Mutating an antibody Fv against a bacterial ParE-like toxin domain

The target, from a bacterial ParE-like toxin domain-containing protein: MKHFTSPEFWKLYRTLPHSVKDLADKNFSLLKNNPRHPSLHMKKAGRYWSVRVGLHYRAVAVEVLSGLLWFWIGSHEDYNKLMG

The starting Fv: VH: QVQLLESGGKLVKPGGSLRLSCAASGFNINKFAMIWIRQAPGKGLEWISYIGILPSTKIYADSLMGRFTISRDNAKNSLYLQMNSLRTEDTAVYYCARLIVYLLDSSSDEDNEQHWGQGTLVTVSS VL: DIVMTQSPLSLPVTPGEPASISCRSSQSLLAGDDDTFLEWYLQKPGQSPQLLIYLASNRASGVPDRFSGSGSGTDFTLKISRVEAEDAGVYYCMQNYDFPYTFGGGTKVEIK

Predicted starting complex, target first:
């Protein structure tokens, strides 16, 4: 399974606190090496996949032909509005 | 094989309306951000519109002054550009494109594909 | 809006010789992680544009290694180490750092 990112993902990433950026980087390393790692809390909701980025943040992807395309990252509160 | 094909470009009088279509094959159009770009005859490239993976995310160049609307139809796997109140300066070849994505693991030869259609000519003239 | 300025406007080149194209942005395209959101495109005569370079320095799939991109922040360069006949066309830089996405004015490479 391959992982892709969109330009929109990186625009959102740039707005994150530095500590959250570090956690996101760690979680993308885990996605490459062990996508079932418990700390990811990877789950599917409708046509979207999500992972946790620390306690208060989420990243979201869609399935594409060869893997997952990560297009969104933000706070848990904003995630709930996105998915609500 | 990813392909994009624009259609609907034609001669239209100023003040008229026209809808452009972009048919996608080889991928699901609702899984990628899509853009429209135009090129006036003998001129450079101008980005004009964006639609995100979230369909509520629609962004337009200010130069359009609210006259154009981007949309897509997932059942037909097609992108649209509704153009209203057309002006002579809207004369251009219009391209649709799938926005680039970045592979996180660059150890493979996987394509970081960005695909453009072949364009459709819109001429706005009396 | 981020203004992209290209030079030169026209570049006649003899086959086998190097070519260099400059692009400057009105503000930094650097995202703090050394990612620089700049792309290079080639539009061959009668064709739609095709991607050559993304993130300032990465070659797109299928692009020959004679093409290289460099630069960070605001100043960017596309180099062709040995120009070939099929390299003729108009080269554009583009930023996808922020909306609106903007292109440079283009550089026409002509093979002599």
């Amino acid at each position: 399974m391959k992982h892709f990112t969109s330009p929109e993902f990186w625009k959102l990433y740039r707005t994150l606190p530095h500590s959250v950026k570090d956690l996101a980087d760690k979680n993308f390393s885990l996605l490459k090496n062990n996508p079932r790692h418990p700390s990811l809390h990877m789950k599917k909701a409708g046509r979207y996949w999500s992972v946790r980025v620390g306690l208060h943040y989420r990243a979201v992807a869609v399935e594409v032909l060869s893997g997952l395309l990560w297009f969104w990252i933000g706070s848990h509160e904003d995630y709930n509005k996105l998915m609500g | 094989q990813v392909q994009l094909l624009e259609s609907g470009g034609k001669l239209v009088k100023p003040g008229g309306s026209l809808r452009l279509s972009c048919a996608a094959s080889g991928f699901n159009i609702n899984k990628f951000a899509m853009i429209w770009i135009r090129q006036a005859p003998g001129k450079g490239l101008e980005w004009i519109s964006y639609i995100g993976i979230l369909p509520s995310t629609k962004i337009y160049a200010d130069s359009l002054m609210g006259r154009f609307t981007i949309s897509r139809d997932n059942a037909k796997n097609s992108l649209y550009l509704q153009m209203n109140s057309l002006r002579t300066e809207d004369t251009a070849v219009y391209y649709c494109a799938r926005l680039i994505v970045y592979l996180l693991d660059s150890s493979s030869d996987e394509d970081n594909e960005q695909h453009w259609g072949q364009g459709t000519l819109v001429t706005v003239s009396s | 809006d981020i203004v992209m300025t290209q030079s030169p406007l026209s570049l006649p080149v003899t086959p086998g010789e190097p070519a260099s194209i400059s692009c400057r942005s009105s503000q930094s395209l650097l995202a703090g992680d050394d990612d620089t959101f700049l792309e290079w495109y080639l539009q061959k005569p009668g064709q739609s544009p095709q991607l050559l370079i993304y993130l300032a320095s990465n070659r797109a799939s299928g692009v020959p290694d004679r093409f290289s991109g460099s630069g960070s922040g605001t100043d960017f360069t596309l180099k062709i180490s040995r120009v070939e006949a099929e390299d003729a066309g108009v080269y554009y830089c583009m930023q996808n750092y922020d909306f609106p996405y903007t292109f440079g004015g283009g550089t026409k490479v002509e093979i002599k």

Antibody residues carry the prefix H: or L: and are numbered sequentially along each chain; target residues have no prefix. At the site, CDR-H3 runs along the target's N-terminal strand, with backbone hydrogen bonds from H:Y102 to T5 and H:L104 to H3. CDR-H1 and CDR-H2 cover a hydrophobic patch around V62, V64, L69 and F71, while the light chain meets the helix bearing W10, K11 and R14.

All structures and outcomes here are computed, and none has been confirmed by experiment. Each mutant is made from, and compared with, the best design so far, called the template.

With L:A31->Q, computed binding goes up. The alanine in CDR-L1 reaches only R14, whereas glutamine lies against W10, Y13 and R14 and hydrogen bonds to the arginine. Its extra length and polar tip seem to suit this partly aromatic, partly charged helix face. L:F99 also picks up K11, and this mutant becomes the template.

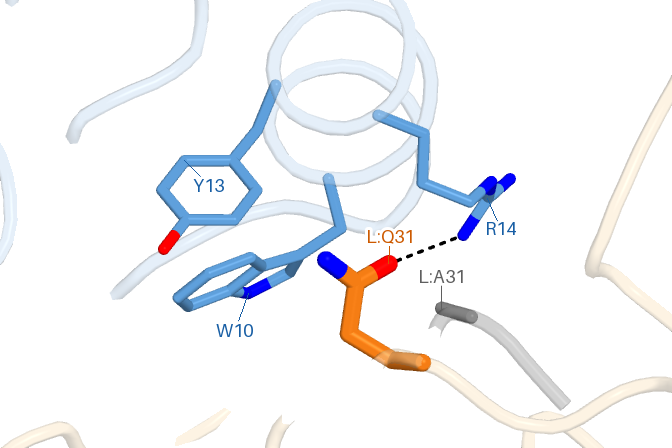
L:A31->Q beside W10, Y13 and R14, with the old side chain in gray, the new one in orange and target residues in blue. In every panel, a dashed line is a polar contact in that particular model; the discussion ignores those that don't recur across predictions.

H:L103->V is predicted to be very damaging. In the template, this CDR-H3 leucine rests on K2 and F4, between the residues that pair with the target strand. The mutant cannot be placed reliably on the target, so its contacts are unknown. Possibly the shorter, beta-branched valine cannot reach far enough to support that pairing.

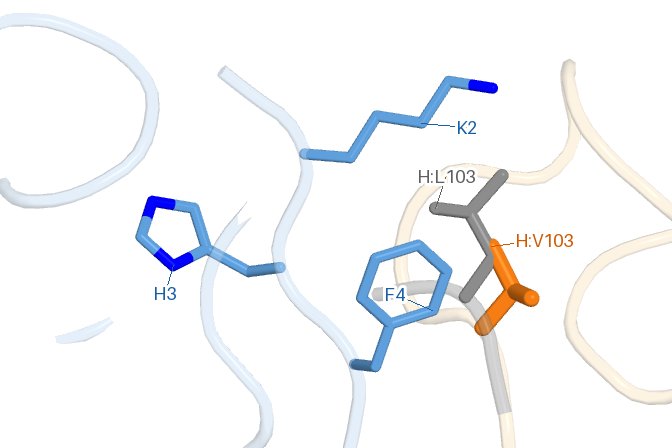
H:L103->V with K2, H3 and F4 of the target.

The L:Q31->E mutant is predicted to bind worse. Glutamate forms salt bridges with R14 and K21 and stays against Y13, but gives up W10. The charge pairs may not repay the lost packing and the cost of drawing a carboxylate out of water. Glutamine stays.

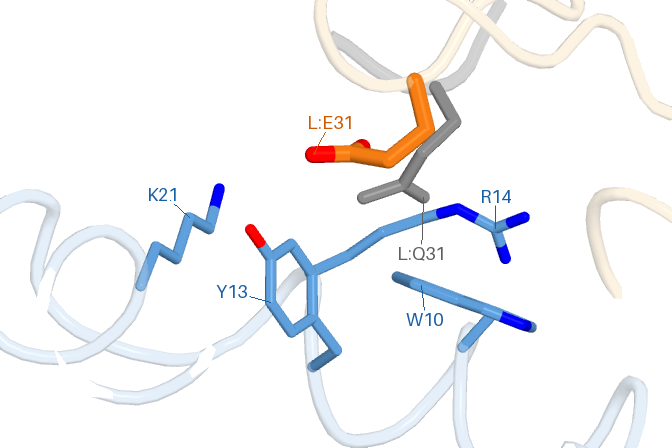
L:Q31->E among W10, Y13, R14 and K21.

Computed binding goes down sharply for H:F32->V + H:T57->N. The CDR-H1 phenylalanine covers V64 and L69, while valine finds no lasting partner. In CDR-H2, asparagine turns a glancing contact with E8 into a hydrogen bond. Uncovering the hydrophobic patch is the likelier cause, although the mutations are not tested apart and contacts with P7 and Y13 are lost elsewhere.

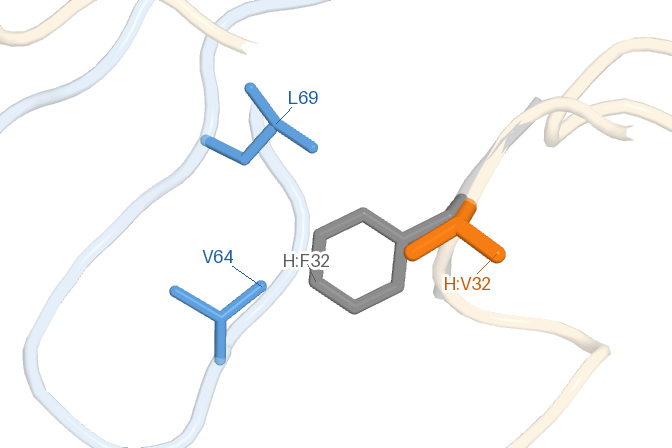
H:F32->V next to V64 and L69.

H:Y50->F + H:L54->Q is predicted to be very harmful. Both lie in CDR-H2. Without its hydroxyl, H:F50 touches E8 but cannot hydrogen bond to it. H:L54 sits among Y48, F71 and L82, and glutamine keeps only L82. A polar amide is probably a poor match for that greasy surface, but either mutation could contribute.

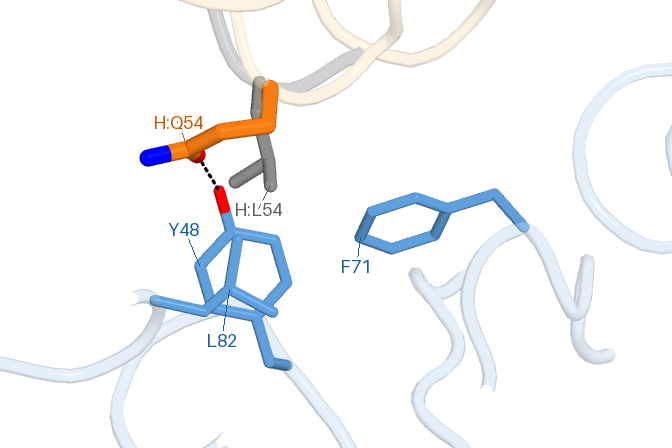
H:L54->Q with Y48, F71 and L82.

For H:E110->M, computed binding goes down. This CDR-H3 glutamate only grazes K2, and methionine makes no consistent contact. A loose attraction to the lysine may be lost, but the contacts explain little here.

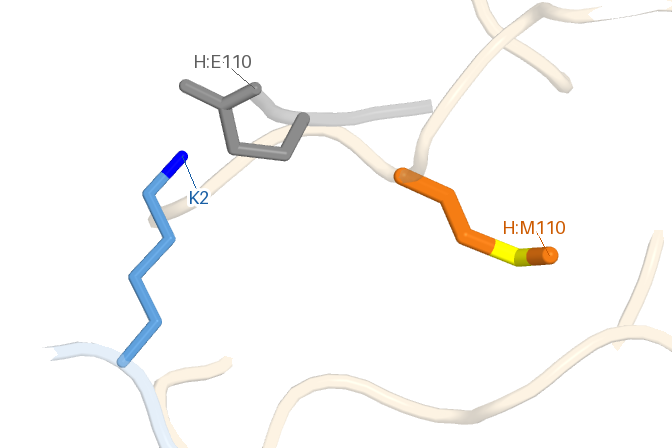
H:E110->M and the target's K2.

The H:F32->Y + H:D109->N mutant is predicted to bind better. Tyrosine keeps an aromatic ring on V64 and L69, while H:109 in CDR-H3 has no stable target contact as either residue. Nearby, H:D105 gains a salt bridge to K32. The contacts do not reveal which mutation is responsible, and both go into the template.

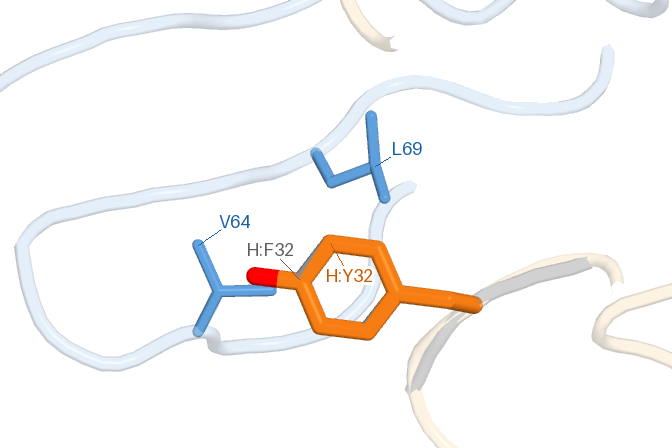
H:F32->Y beside V64 and L69.

L:F37->K sends computed binding far down. The CDR-L1 phenylalanine lies against W10, which lysine hardly reaches. The heavy chain is affected too: H:N30 loses its backbone hydrogen bond to R47, and H:K31 lets go of V62 and E63. This suggests that the aromatic contact helps seat the whole Fv.

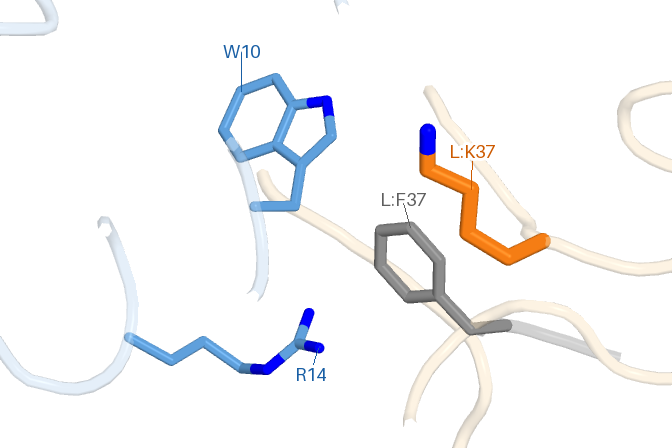
L:F37->K with W10 and R14.

H:L99->D is predicted to be advantageous. At the base of CDR-H3, aspartate touches P7 as leucine does, and the neighboring H:I100 now joins it. Meanwhile H:D105 loses its salt bridge to K32 and H:D111 leaves F4. The smaller side chain may let the loop settle around the proline, though the contacts offer no clear explanation. The mutation is carried forward.

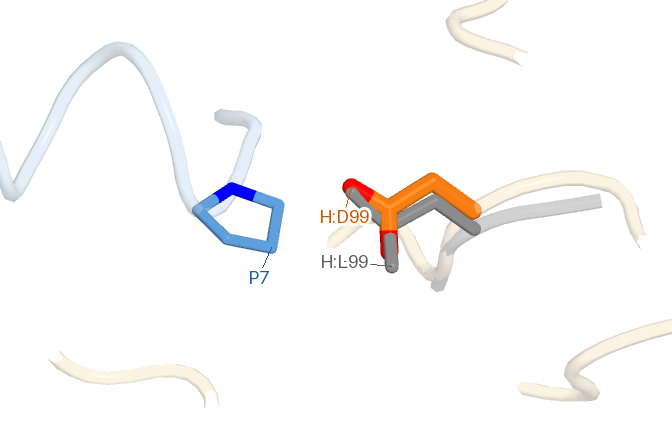
H:L99->D next to P7.

With H:G52->Y + H:D105->M, the Fv is predicted to bind worse. The new CDR-H2 tyrosine lies against E8 and F71 and hydrogen bonds to S6 and the F71 backbone, while methionine makes fuller contact with K32 than aspartate does. However, H:L54 loses Y48, H:D99 loses P7 and L:Q31 loses W10. The added bulk may buy local contacts at the expense of the overall fit.

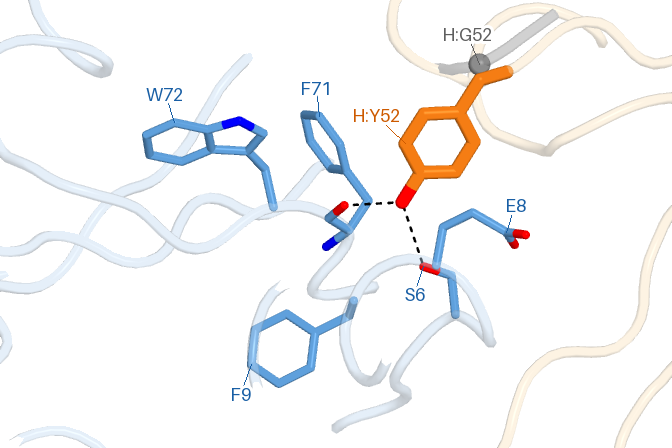
H:G52->Y among S6, E8, F9, F71 and W72.

L:Y97->L is predicted to be harmful. Either residue at this CDR-L3 position leans on R14 and hydrogen bonds to it through the backbone, and L:D98 even gains a salt bridge to R14. But L:Q31 comes away from W10 and Y13, so the tyrosine may help position CDR-L1.

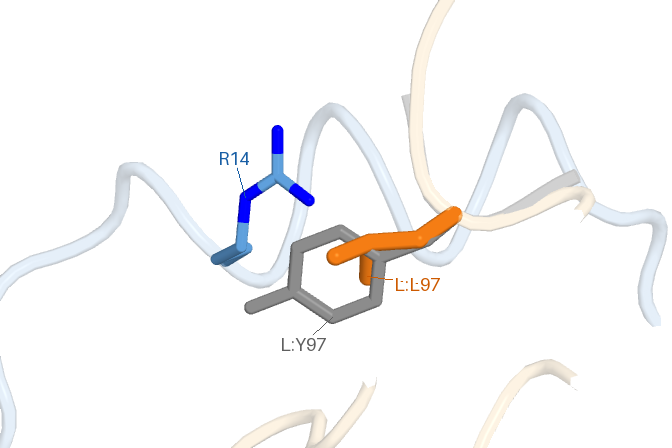
L:Y97->L beside R14.

The H:Y102->K mutant is predicted to bind far worse. The backbone hydrogen bond to T5 survives, but the ring's packing against S6, P7 and W10 disappears, as does the salt bridge from L:D98 to K11. Strand pairing alone appears insufficient, and a flexible, charged chain is probably no substitute for a flat ring at the start of the helix.

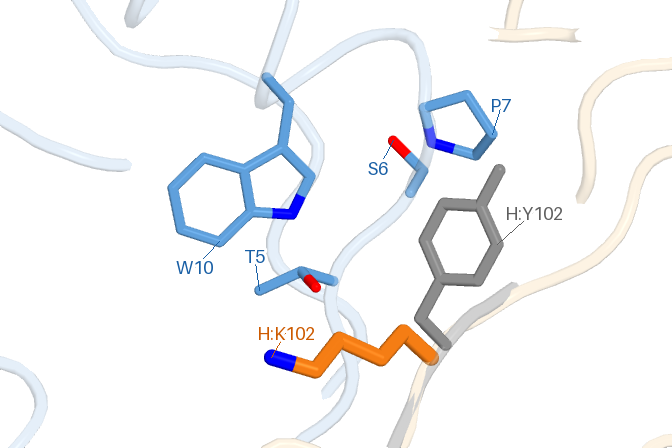
H:Y102->K with T5, S6, P7 and W10.

H:G52->R leaves computed binding about level. Glycine scarcely meets E8, whereas arginine lies along it and forms a salt bridge. In exchange, H:Y50 loses its hydrogen bond to E8, and H:I53 loses R47 and V62. Gains and losses seem to cancel, and the template keeps its glycine.

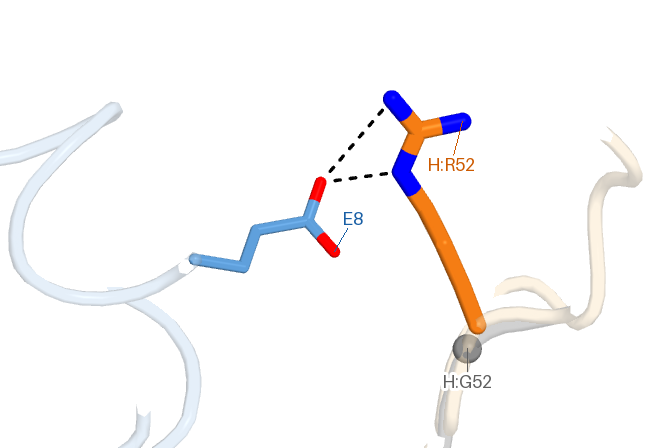
H:G52->R next to E8.

H:Y50->T + H:D105->Q is predicted to be tolerated, without gain. Threonine drops the hydrogen bond to E8. In place of aspartate's faint contact with K32, glutamine rests on K2 and H3 and hydrogen bonds to the backbone of M1 and H3. Elsewhere, a salt bridge to K2 appears and that to K11 goes. One mutation may be offsetting the other, and neither is kept.

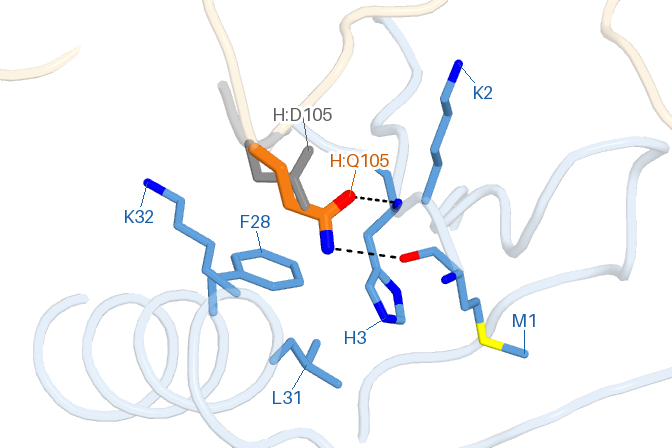
H:D105->Q with M1, K2, H3, F28, L31 and K32.

Computed binding barely moves with L:Y101->F. The CDR-L3 tyrosine only brushes P7; phenylalanine sits more fully against it, and L:F99 picks up E8. The hydroxyl seems dispensable, but the template stays as it is.

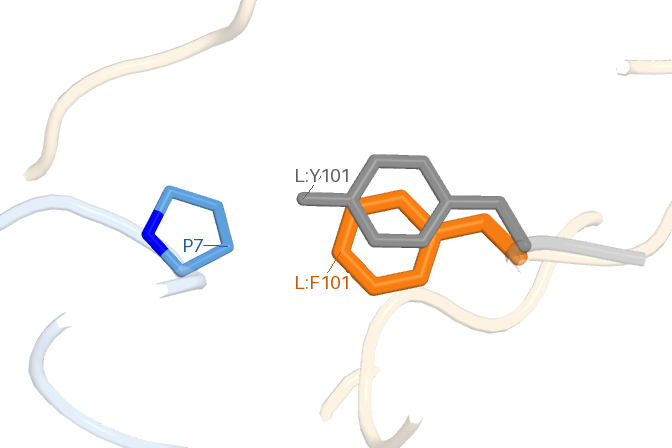
L:Y101->F beside P7.

The H:I100->L + L:F99->W mutant is predicted to bind about as well as the template. Leucine loosens the contact that isoleucine makes with P7, while tryptophan keeps phenylalanine's contact with K11 and extends to E8. These changes may balance, or each may matter little. Neither is adopted.

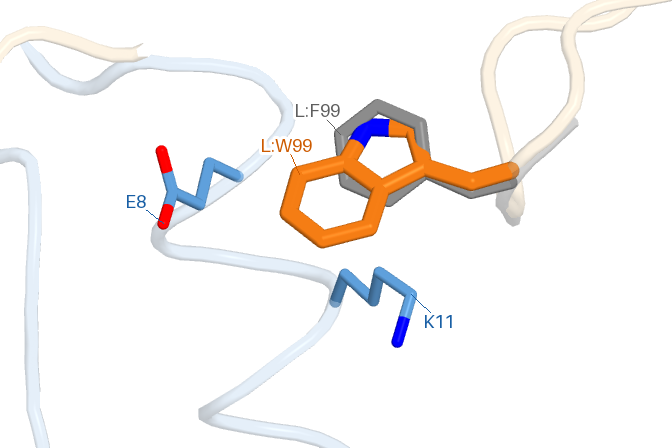
L:F99->W with E8 and K11.

H:S108->G is predicted to be harmless but no help, and is left out. The serine just skims K2 and glycine has no persistent contact, which fits a part of CDR-H3 lying at the fringe of the interface.

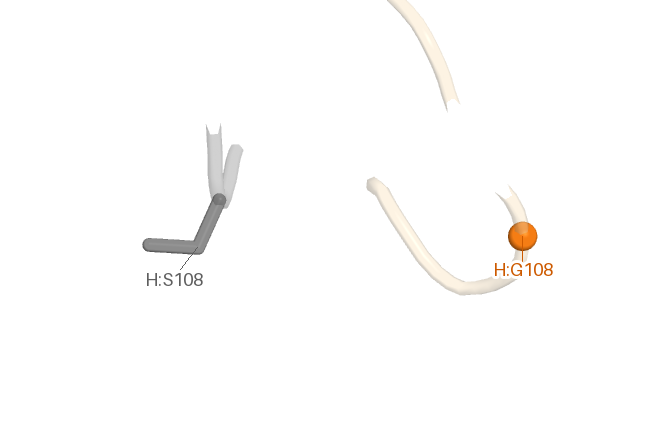
H:S108->G, with the old binder laid onto the new pose and no target residue near enough to draw.

For H:I53->T + L:Y101->V, computed binding is essentially unchanged. Threonine retains V62 and F71 but loses L69, and its backbone hydrogen bonds to E8 instead of R47. Valine gives up tyrosine's marginal contact with P7. New contacts from H:D111 to K2 and F4 may compensate. The pair is not carried forward.

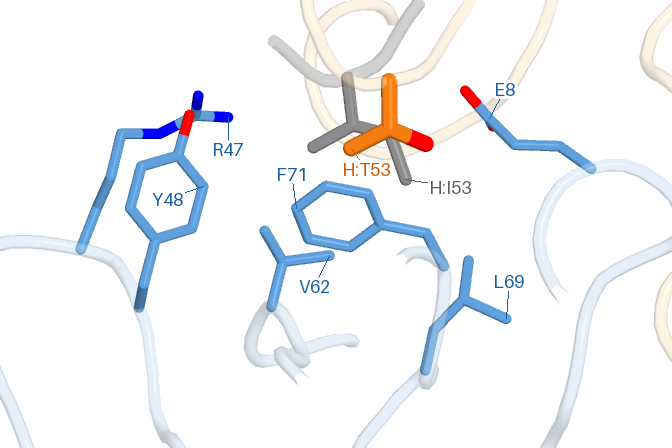
H:I53->T among E8, R47, Y48, V62, L69 and F71.

The best design is therefore L:A31->Q + H:F32->Y + H:D109->N + H:L99->D. It is predicted to bind far better than the starting Fv, and its interface is modelled with confidence.

Its sequence: VH: QVQLLESGGKLVKPGGSLRLSCAASGFNINKYAMIWIRQAPGKGLEWISYIGILPSTKIYADSLMGRFTISRDNAKNSLYLQMNSLRTEDTAVYYCARDIVYLLDSSSNEDNEQHWGQGTLVTVSS VL: DIVMTQSPLSLPVTPGEPASISCRSSQSLLQGDDDTFLEWYLQKPGQSPQLLIYLASNRASGVPDRFSGSGSGTDFTLKISRVEAEDAGVYYCMQNYDFPYTFGGGTKVEIK

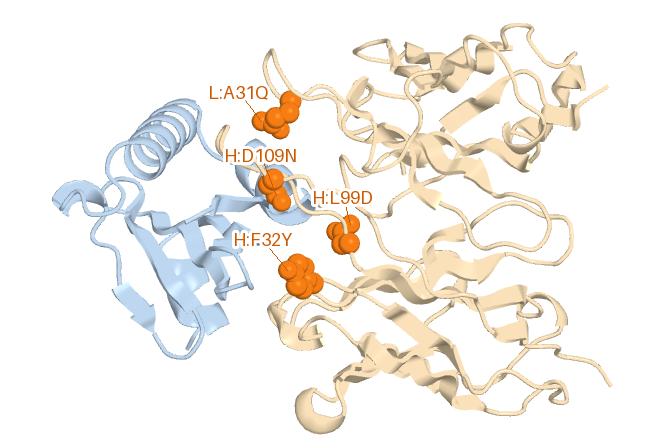
The final complex, with the target in pale blue, the binder in pale orange and side chains that differ from the start as orange spheres.

Against this target, the predictions favor a CDR-H3 that pairs with the N-terminal strand and backs up that pairing with side chains: an aromatic ring at H:102 over S6, P7 and W10, and leucine at H:103 on K2 and F4. Beside P7, aspartate is preferred to leucine at H:99, for reasons that remain unclear. On the helix, they favor phenylalanine at L:37 against W10, tyrosine at L:97 against R14, and a neutral glutamine at L:31 spanning W10, Y13 and R14. The hydrophobic patch appears to want an aromatic at H:32 and a nonpolar side chain at H:54, though that evidence comes from paired mutations.

There is latitude at H:108 and L:101, and H:52 accepts arginine without benefit. The predictions argue against replacing the central aromatics with lysine, shortening the hydrophobic side chains at H:103 and probably H:32, or exchanging the peripheral H:E110 for methionine. They also give no reward for new salt bridges or hydrogen bonds that come at the cost of packing on W10.